Shaping a nanobody against a MORN repeat protein

The starting design is a nanobody modelled against the strands and nearby loops of a MORN repeat variant from Flavobacteriaceae. All structures and outcomes here are computed, and none is confirmed by experiment. Numbering runs sequentially along each chain.

Target: MKTILILSVMMLGMITYAQEVKPKFDQLKDGTIEATYFHENGTIAQKGFFMNKKRHGEWTSFDKKGQKTAIAEFENGQKIGKWFIWNGDKLTEVDYRKNKIASVNTWIDNTAVASNKP

Starting design: DVQLVESGGGLVHPGGSLRLSCAASGRTFSIDLIGWFRQAPGKDREFVAAITWLFGDTYYADSVQGRFTISRDNDKNSVYLQMNSLKPEDTAVYYCAAILLGDDYYDEGAYDYWGRGTQVTVSS

Backbone model:
Amino acid sequence: MKTILILSVMMLGMITYAQEVKPKFDQLKDGTIEATYFHENGTIAQKGFFMNKKRHGEWTSFDKKGQKTAIAEFENGQKIGKWFIWNGDKLTEVDYRKNKIASVNTWIDNTAVASNKP
Amino acid sequence: DVQLVESGGGLVHPGGSLRLSCAASGRTFSIDLIGWFRQAPGKDREFVAAITWLFGDTYYADSVQGRFTISRDNDKNSVYLQMNSLKPEDTAVYYCAAILLGDDYYDEGAYDYWGRGTQVTVSS
């Protein structure tokens, strides 16, 4: 029953996205749901965890070549911890505290070029 | 700061299609969600569709569900609204907008940055 409800909620948000390749969900012993989503070419698009129908723990997104595009952390659906975001040759590191940006560092080819705090 | 620029509006016959684009620049990593709103002459601005920036969760107003598709291309810092089966009632100025923090996609007041809009006219 819990797995079916989680699938229903995720399918509402992902129906137009998941028509080509269906997401995979595995329930863990503590009630955490491990989720894997796929690109249309069958490679992993994102993976992470849900708890109580909210994003929880580490989430990773990937491009169609399998390279990471983001590493994120959530707690009870809120952004926390250090996030790493790749956009072209730029890496952005964001430190979140309950959805609020505490700091930002930006790197190009692993060289810092800007640090802007919101 | 985030800057948003809409494009792709125009004149189309009923039943036709248009694809709107929203190009984002600036501190795009700080965006939680991009949404589309529309405003017809003499009417309040209303929610159309939204997508979360990094993980791609989508939301639609009931009036466009099944006809419109929102998508993103993070390599181009862009969001797209594919509008199919257009009706005269879809005539409006379409705006893209960004929420920096949160996912209250229906709430016009939750959006921090707005584009200038693009006109869509559906006329026989």

In CDR2, F55 lies against target Q46, R55, W59, S61, A72, F74 and W83, and its backbone hydrogen-bonds to Q46. Beside it, L54 touches target W83 and I85, and D57 forms a salt bridge with target R55. In CDR1, D32 pairs with target K79, and F29 rests on target T92 and V104. CDR3's L101 touches target N99, and framework N77 hydrogen-bonds to target N87. Each round makes substitutions in the working design, the best binder so far, and is judged against it.

Round 1. Does D32->S/D57->E/I99->Q tend to improve or spoil binding?

Result: It tends to spoil predicted binding, and no reliable pose emerges. Serine removes the charge that pairs with target K79, while glutamate lengthens the partner of target R55. Disturbing both salt bridges may explain the loss, though I99, with no steady contact, changes too.

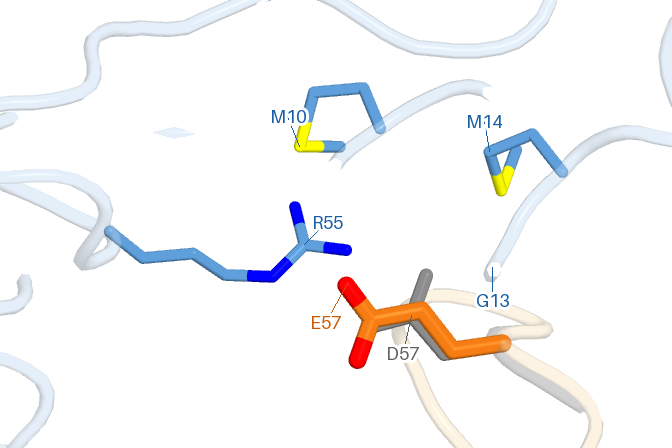
D57->E laid onto the earlier pose near target M14 and R55, with the old side chain gray, the new one orange and target residues blue. Dashes in these pictures mark polar contacts in a single prediction; the description keeps to bonds found in a majority of the models.

Round 2. Is L54->I/D103->E likely to strengthen binding?

Result: No, it is predicted to be about neutral. Isoleucine keeps the hydrophobic contact with target I85 but loses W83, and neither acid at CDR3 position 103 finds a steady partner. Binder N74 gains a backbone hydrogen bond to target N87, while F55 loses target A72. The working design stays.

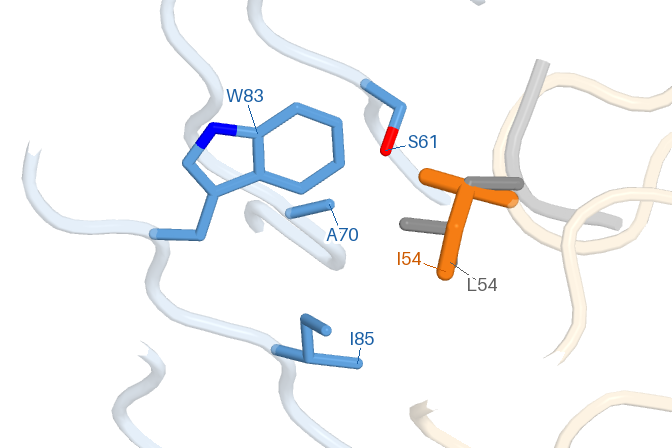
L54->I beside target A70, W83 and I85.

Round 3. What happens to binding in the D57->F/L101->F variant?

Result: Predicted binding falls sharply, with no dependable pose. Phenylalanine cannot replace the salt bridge from D57 to target R55, and a second ring may crowd the spot where L101 meets target N99.

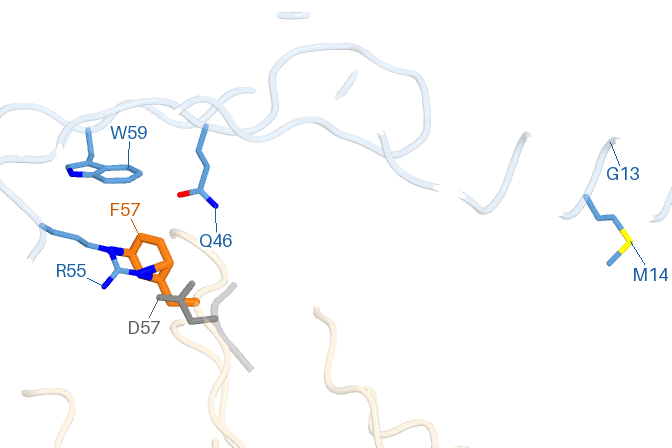
D57->F near target Q46, R55 and W59.

Round 4. Does F29->H/F55->Y/L101->V reduce the binder's affinity?

Result: Yes, predicted affinity drops steeply, and the placement becomes uncertain. Histidine brings polarity to the contact with target T92 and V104, tyrosine adds a hydroxyl to the closely surrounded ring at 55, and valine shortens the reach toward target N99. Any of these could contribute.

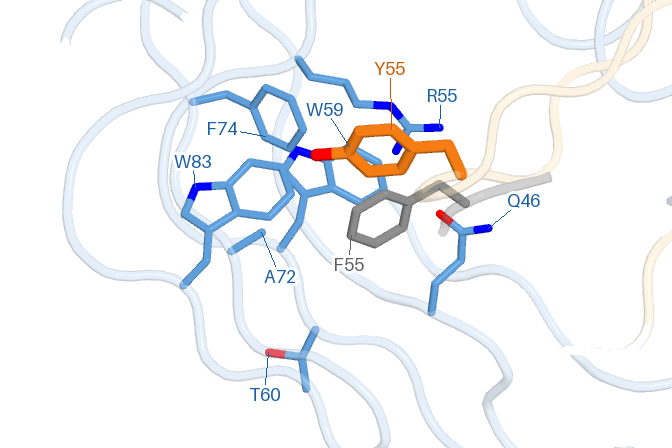
F55->Y laid onto the earlier pose among target W59, F74 and W83.

Round 5. Would ordering D57->F/T58->Y give me a better binder?

Result: No, a worse one is predicted, without a trustworthy pose. Neighbouring T58 has no steady contact to lose, whereas D57 again gives up its charge. This suggests that target R55 prefers an acidic partner, although the added tyrosine may also interfere.

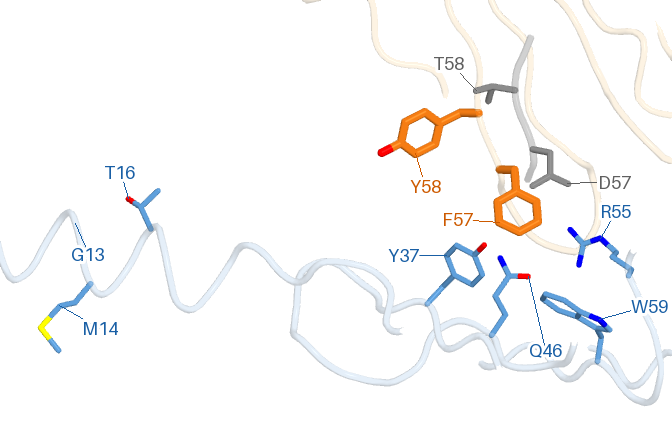
D57->F/T58->Y near target Y37, Q46, R55 and W59.

Round 6. Does I99->T/D103->E make this a better binder?

Result: Yes, the prediction improves, and this becomes the working design. Where D103 had no steady partner, the longer E103 lies against target K100 and I101 and hydrogen-bonds to the I101 backbone. Position 99 stays unengaged. The pose shifts: L54 trades target W83 for A70, L101 gains target I101, and F29 leaves target T92 and V104. Since E103 made no such contacts in round 2, its benefit may depend on the surrounding residues.

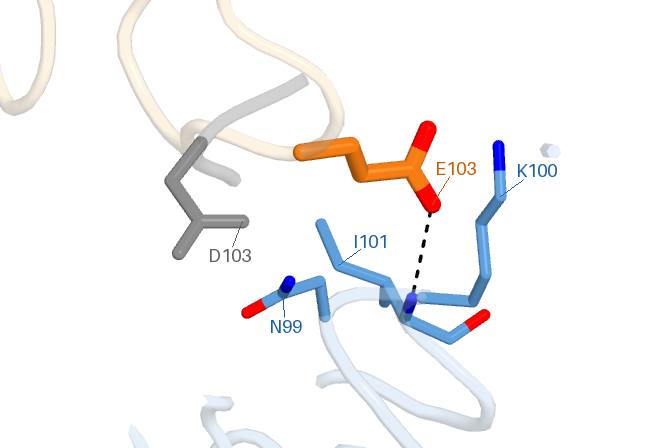
D103->E beside target N99, K100 and I101, with the old binder laid onto the new pose.

Round 7. Does D32->S/L33->D tend to improve or spoil binding?

Result: It seems to do neither in the model, so the working design stays. Moving the acid one place along CDR1 breaks the salt bridge to target K79, which D33 only grazes. New contacts from I31, W53 and L54 to target N87, I85 and W83, respectively, may compensate.

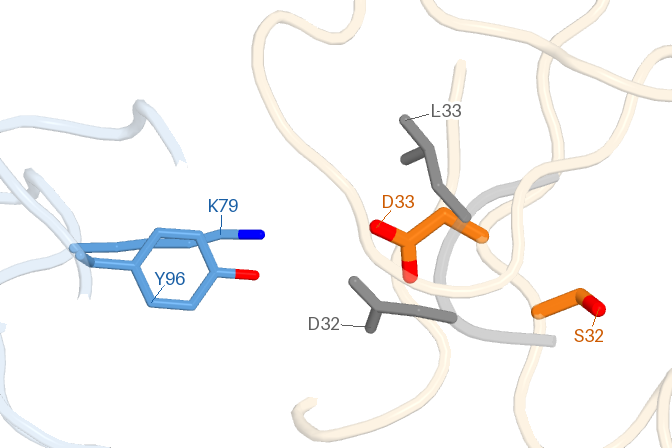
D32->S/L33->D near target K79 and Y96.

Round 8. Is I31->K/I34->M likely to strengthen binding?

Result: Yes, stronger binding is predicted, and both substitutions are carried forward. Neither CDR1 position touches the target steadily before or after, so the contacts do not explain the gain.

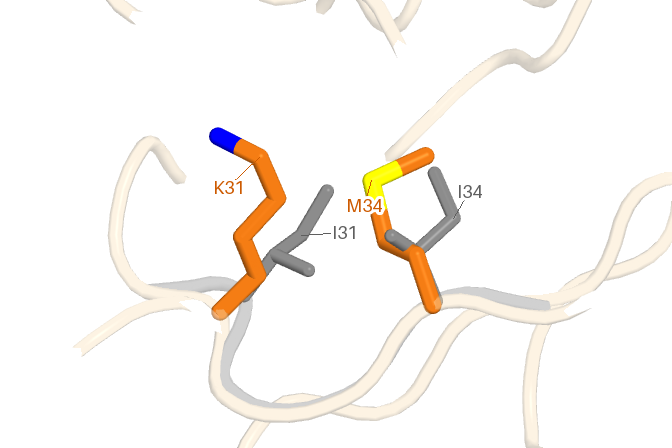
I31->K/I34->M, with no target residue close enough to draw.

Round 9. What happens to binding in the F55->L/G102->F/D104->V variant?

Result: It is predicted to fall a long way, and no convincing pose remains. Leucine lacks the flat ring that meets target W59, F74 and W83. In the working design, the G102 backbone hydrogen-bonds to target K79 and Y96, an approach that a bulky side chain could obstruct. Valine also removes the charge pairing D104 with target K100.

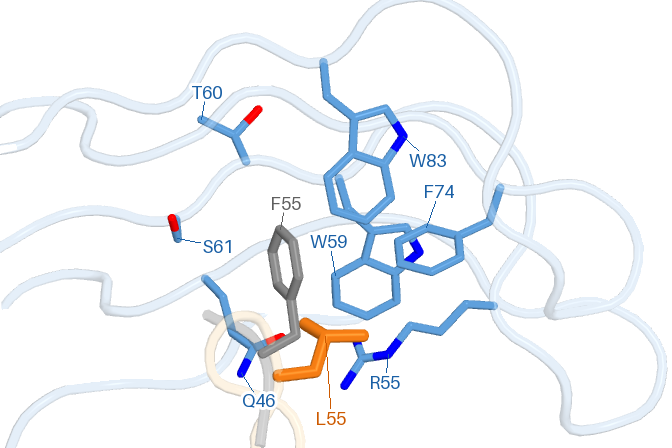
F55->L laid onto the earlier pose among target W59, F74 and W83.

Round 10. Does L54->E/F55->L reduce the binder's affinity?

Result: Yes, modelled affinity is far lower. The binder takes a different pose in which neither position holds a steady contact. A charge probably suits the nonpolar target A70 and I85 poorly, and the neighbouring ring disappears at the same time.

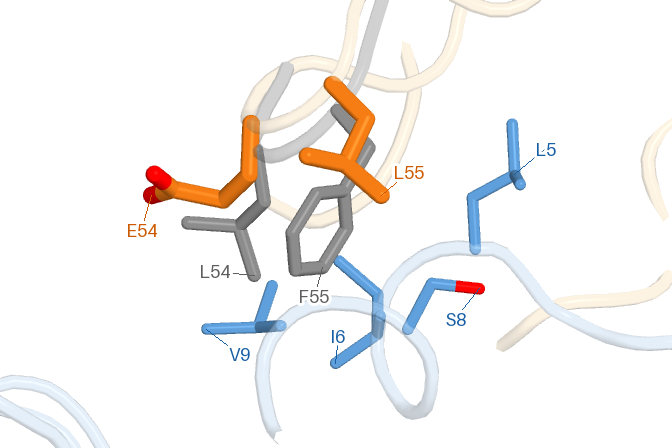
L54->E/F55->L near target L5, I6, S8 and V9, with the old binder laid onto the new pose.

Round 11. Would ordering L54->I/D112->L give me a better binder?

Result: No, a roughly equivalent one is predicted, and neither substitution is kept. Isoleucine covers target A70 and I85 as leucine does, suggesting that either branched hydrophobic shape fits. CDR3 position 112 stays unengaged.

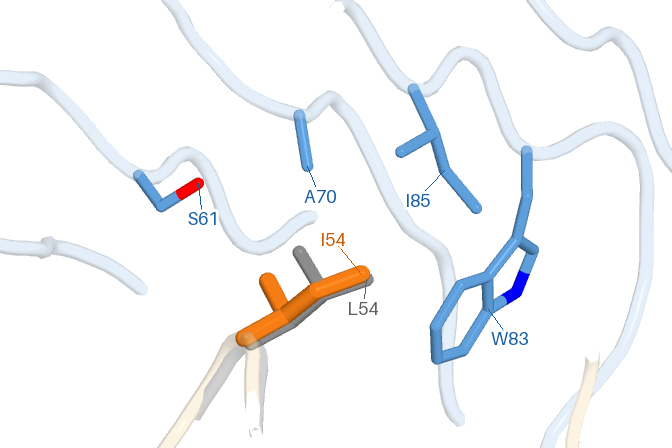
L54->I beside target A70, W83 and I85.

Round 12. Does D32->S/E103->D make this a better binder?

Result: No, a much worse one is predicted. S32 loses the salt bridge to target K79. The shorter D103 pairs with that lysine instead, abandoning target K100 and I101. G102 loses both backbone hydrogen bonds, and D57 loses packing against target R55. Because S32 was tolerated in round 7, suspicion falls on D103, though that earlier variant also carried D33.

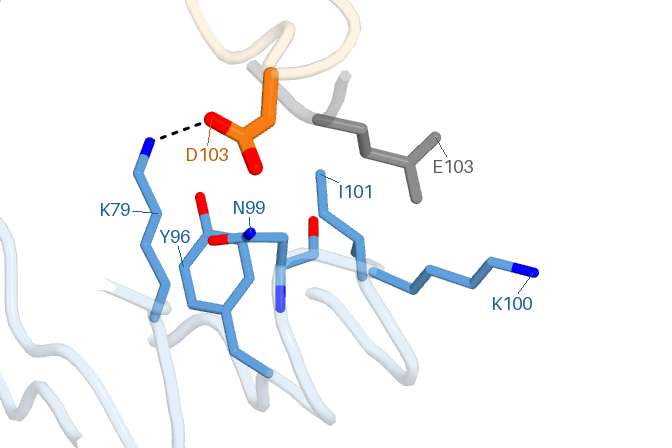
E103->D near target K79, Y96, K100 and I101.

Round 13. Does F55->L/L101->R tend to improve or spoil binding?

Result: It spoils predicted binding badly, leaving no reliable pose. In the working design, L101 sits on a largely nonpolar patch of target T92, V94, I101 and V104. Arginine brings a charge there, while leucine at 55 again removes the ring, so two hydrophobic contacts probably suffer together.

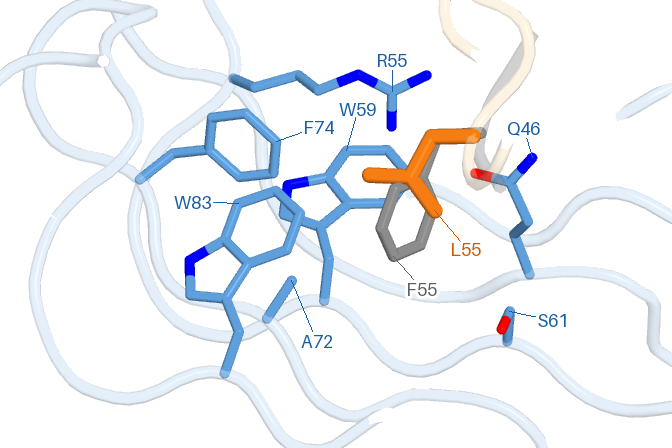
F55->L among target W59, A72, F74 and W83.

Round 14. Is F55->Q/G102->Q likely to strengthen binding?

Result: No, it is expected to weaken it greatly, and the pose is unresolved. One glutamine offers a polar amide to the target's aromatic cluster. The other adds bulk where glycine's backbone approaches target K79 and Y96, perhaps straining the loop.

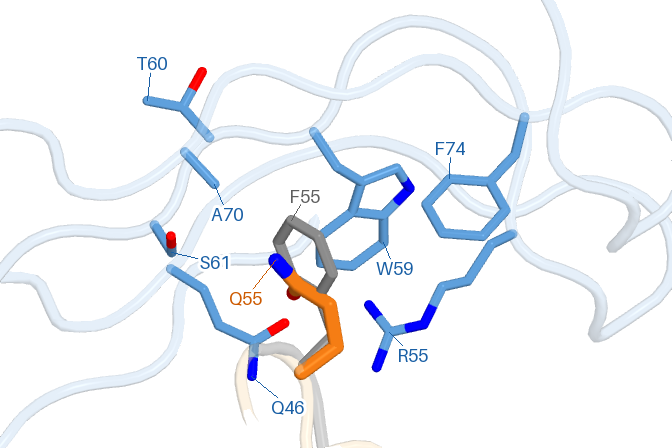
F55->Q laid onto the earlier pose near target Q46, W59 and F74.

Round 15. What happens to binding in the E103->L/D104->S variant?

Result: Predicted binding drops heavily. L103 touches target N99 and K100 but cannot keep glutamate's hydrogen bond to the target I101 backbone, and S104 loses the salt bridge to target K100. As the pose shifts, G102 loses its hydrogen bonds and D57 its packing on target R55. Gains from F29 to target N87 and L54 to target W83 apparently cannot compensate.

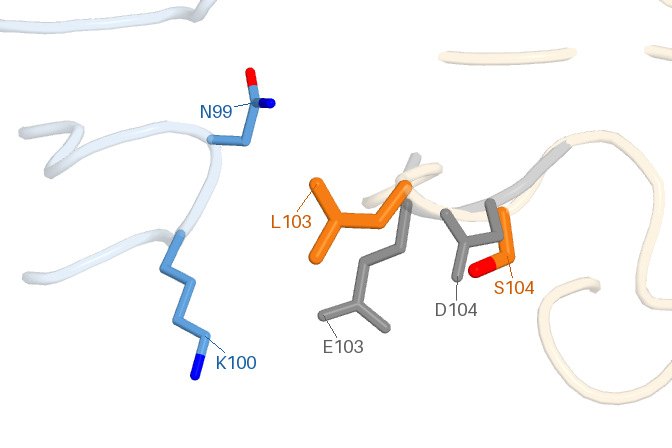
E103->L/D104->S beside target N99 and K100, with the old binder laid onto the new pose.

Round 16. Does L33->D/L54->I/L100->P reduce the binder's affinity?

Result: No, predicted affinity rises greatly, and all three substitutions join the working design. Position 33, previously unengaged, takes over the salt bridge to target K79 from D32. I54 touches target W83 and I85, where leucine touched A70 and I85. In the shifted pose, K31 hydrogen-bonds to target N87 and W53 meets target I85, while F55 loses a backbone hydrogen bond to target R55. P100 has no steady contact but may stiffen CDR3. D33 and I54 each appeared in neutral rounds, so the gain may come from proline or from the combination.

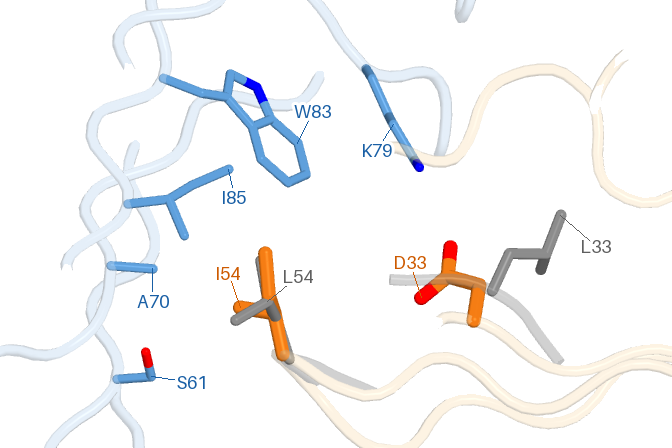
L33->D/L54->I near target K79, W83 and I85.

Round 17. Would ordering F55->D/G102->Q give me a better binder?

Result: No, a far worse one is predicted, with no credible pose. Aspartate puts a small charged group among target W59, F74 and W83, where burial would be costly. Glutamine again may hinder the backbone hydrogen bonds from position 102 to target K79 and Y96.

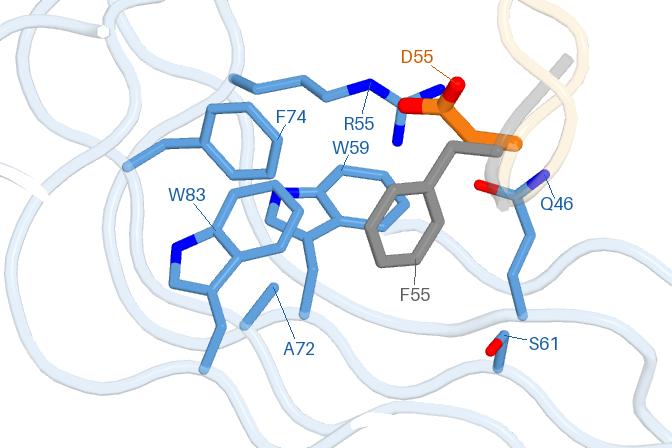
F55->D laid onto the earlier pose among target W59, F74 and W83.

The best design comes from round 16 and carries I31->K/L33->D/I34->M/L54->I/I99->T/L100->P/D103->E. Its interface is confidently modelled, and its predicted binding is far better than the starting design's.

Final design: DVQLVESGGGLVHPGGSLRLSCAASGRTFSKDDMGWFRQAPGKDREFVAAITWIFGDTYYADSVQGRFTISRDNDKNSVYLQMNSLKPEDTAVYYCAATPLGEDYYDEGAYDYWGRGTQVTVSS

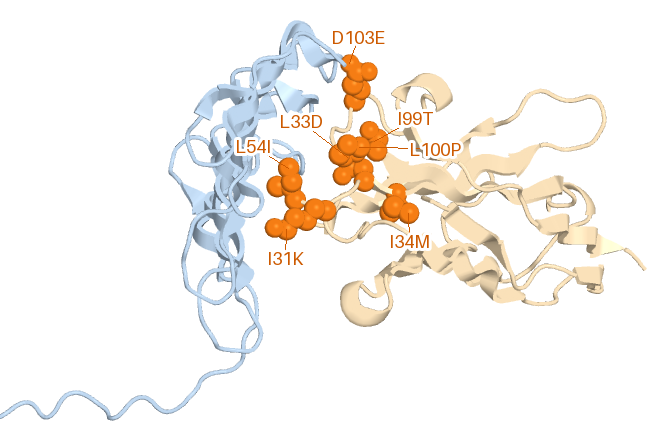
The final complex, with the target pale blue, the binder pale orange and side chains that differ from the start as orange spheres.

The predictions favor a binder with two hydrophobic footholds. F55 meets target W59, F74 and W83, supported by W53 on target I85 and a branched hydrophobic residue at 54. L101 covers target V94, I101 and V104. Every variant replacing F55 or L101 fares far worse, although each carries other substitutions too.

Around these footholds, the predictions favor acids facing the target's positive charges: D33 for K79, D57 for R55, and D104 and D107 for K100. They also favor glycine at 102, whose backbone bonds to target K79 and Y96, and glutamate at 103, which reaches the target I101 backbone. K31 adds a hydrogen bond to target N87, and P100 may help indirectly. The changes to avoid, on this computed evidence, are losing the phenylalanine at 55, placing charges on the hydrophobic patches, adding bulk at 102, and shortening or neutralizing the acid at 103.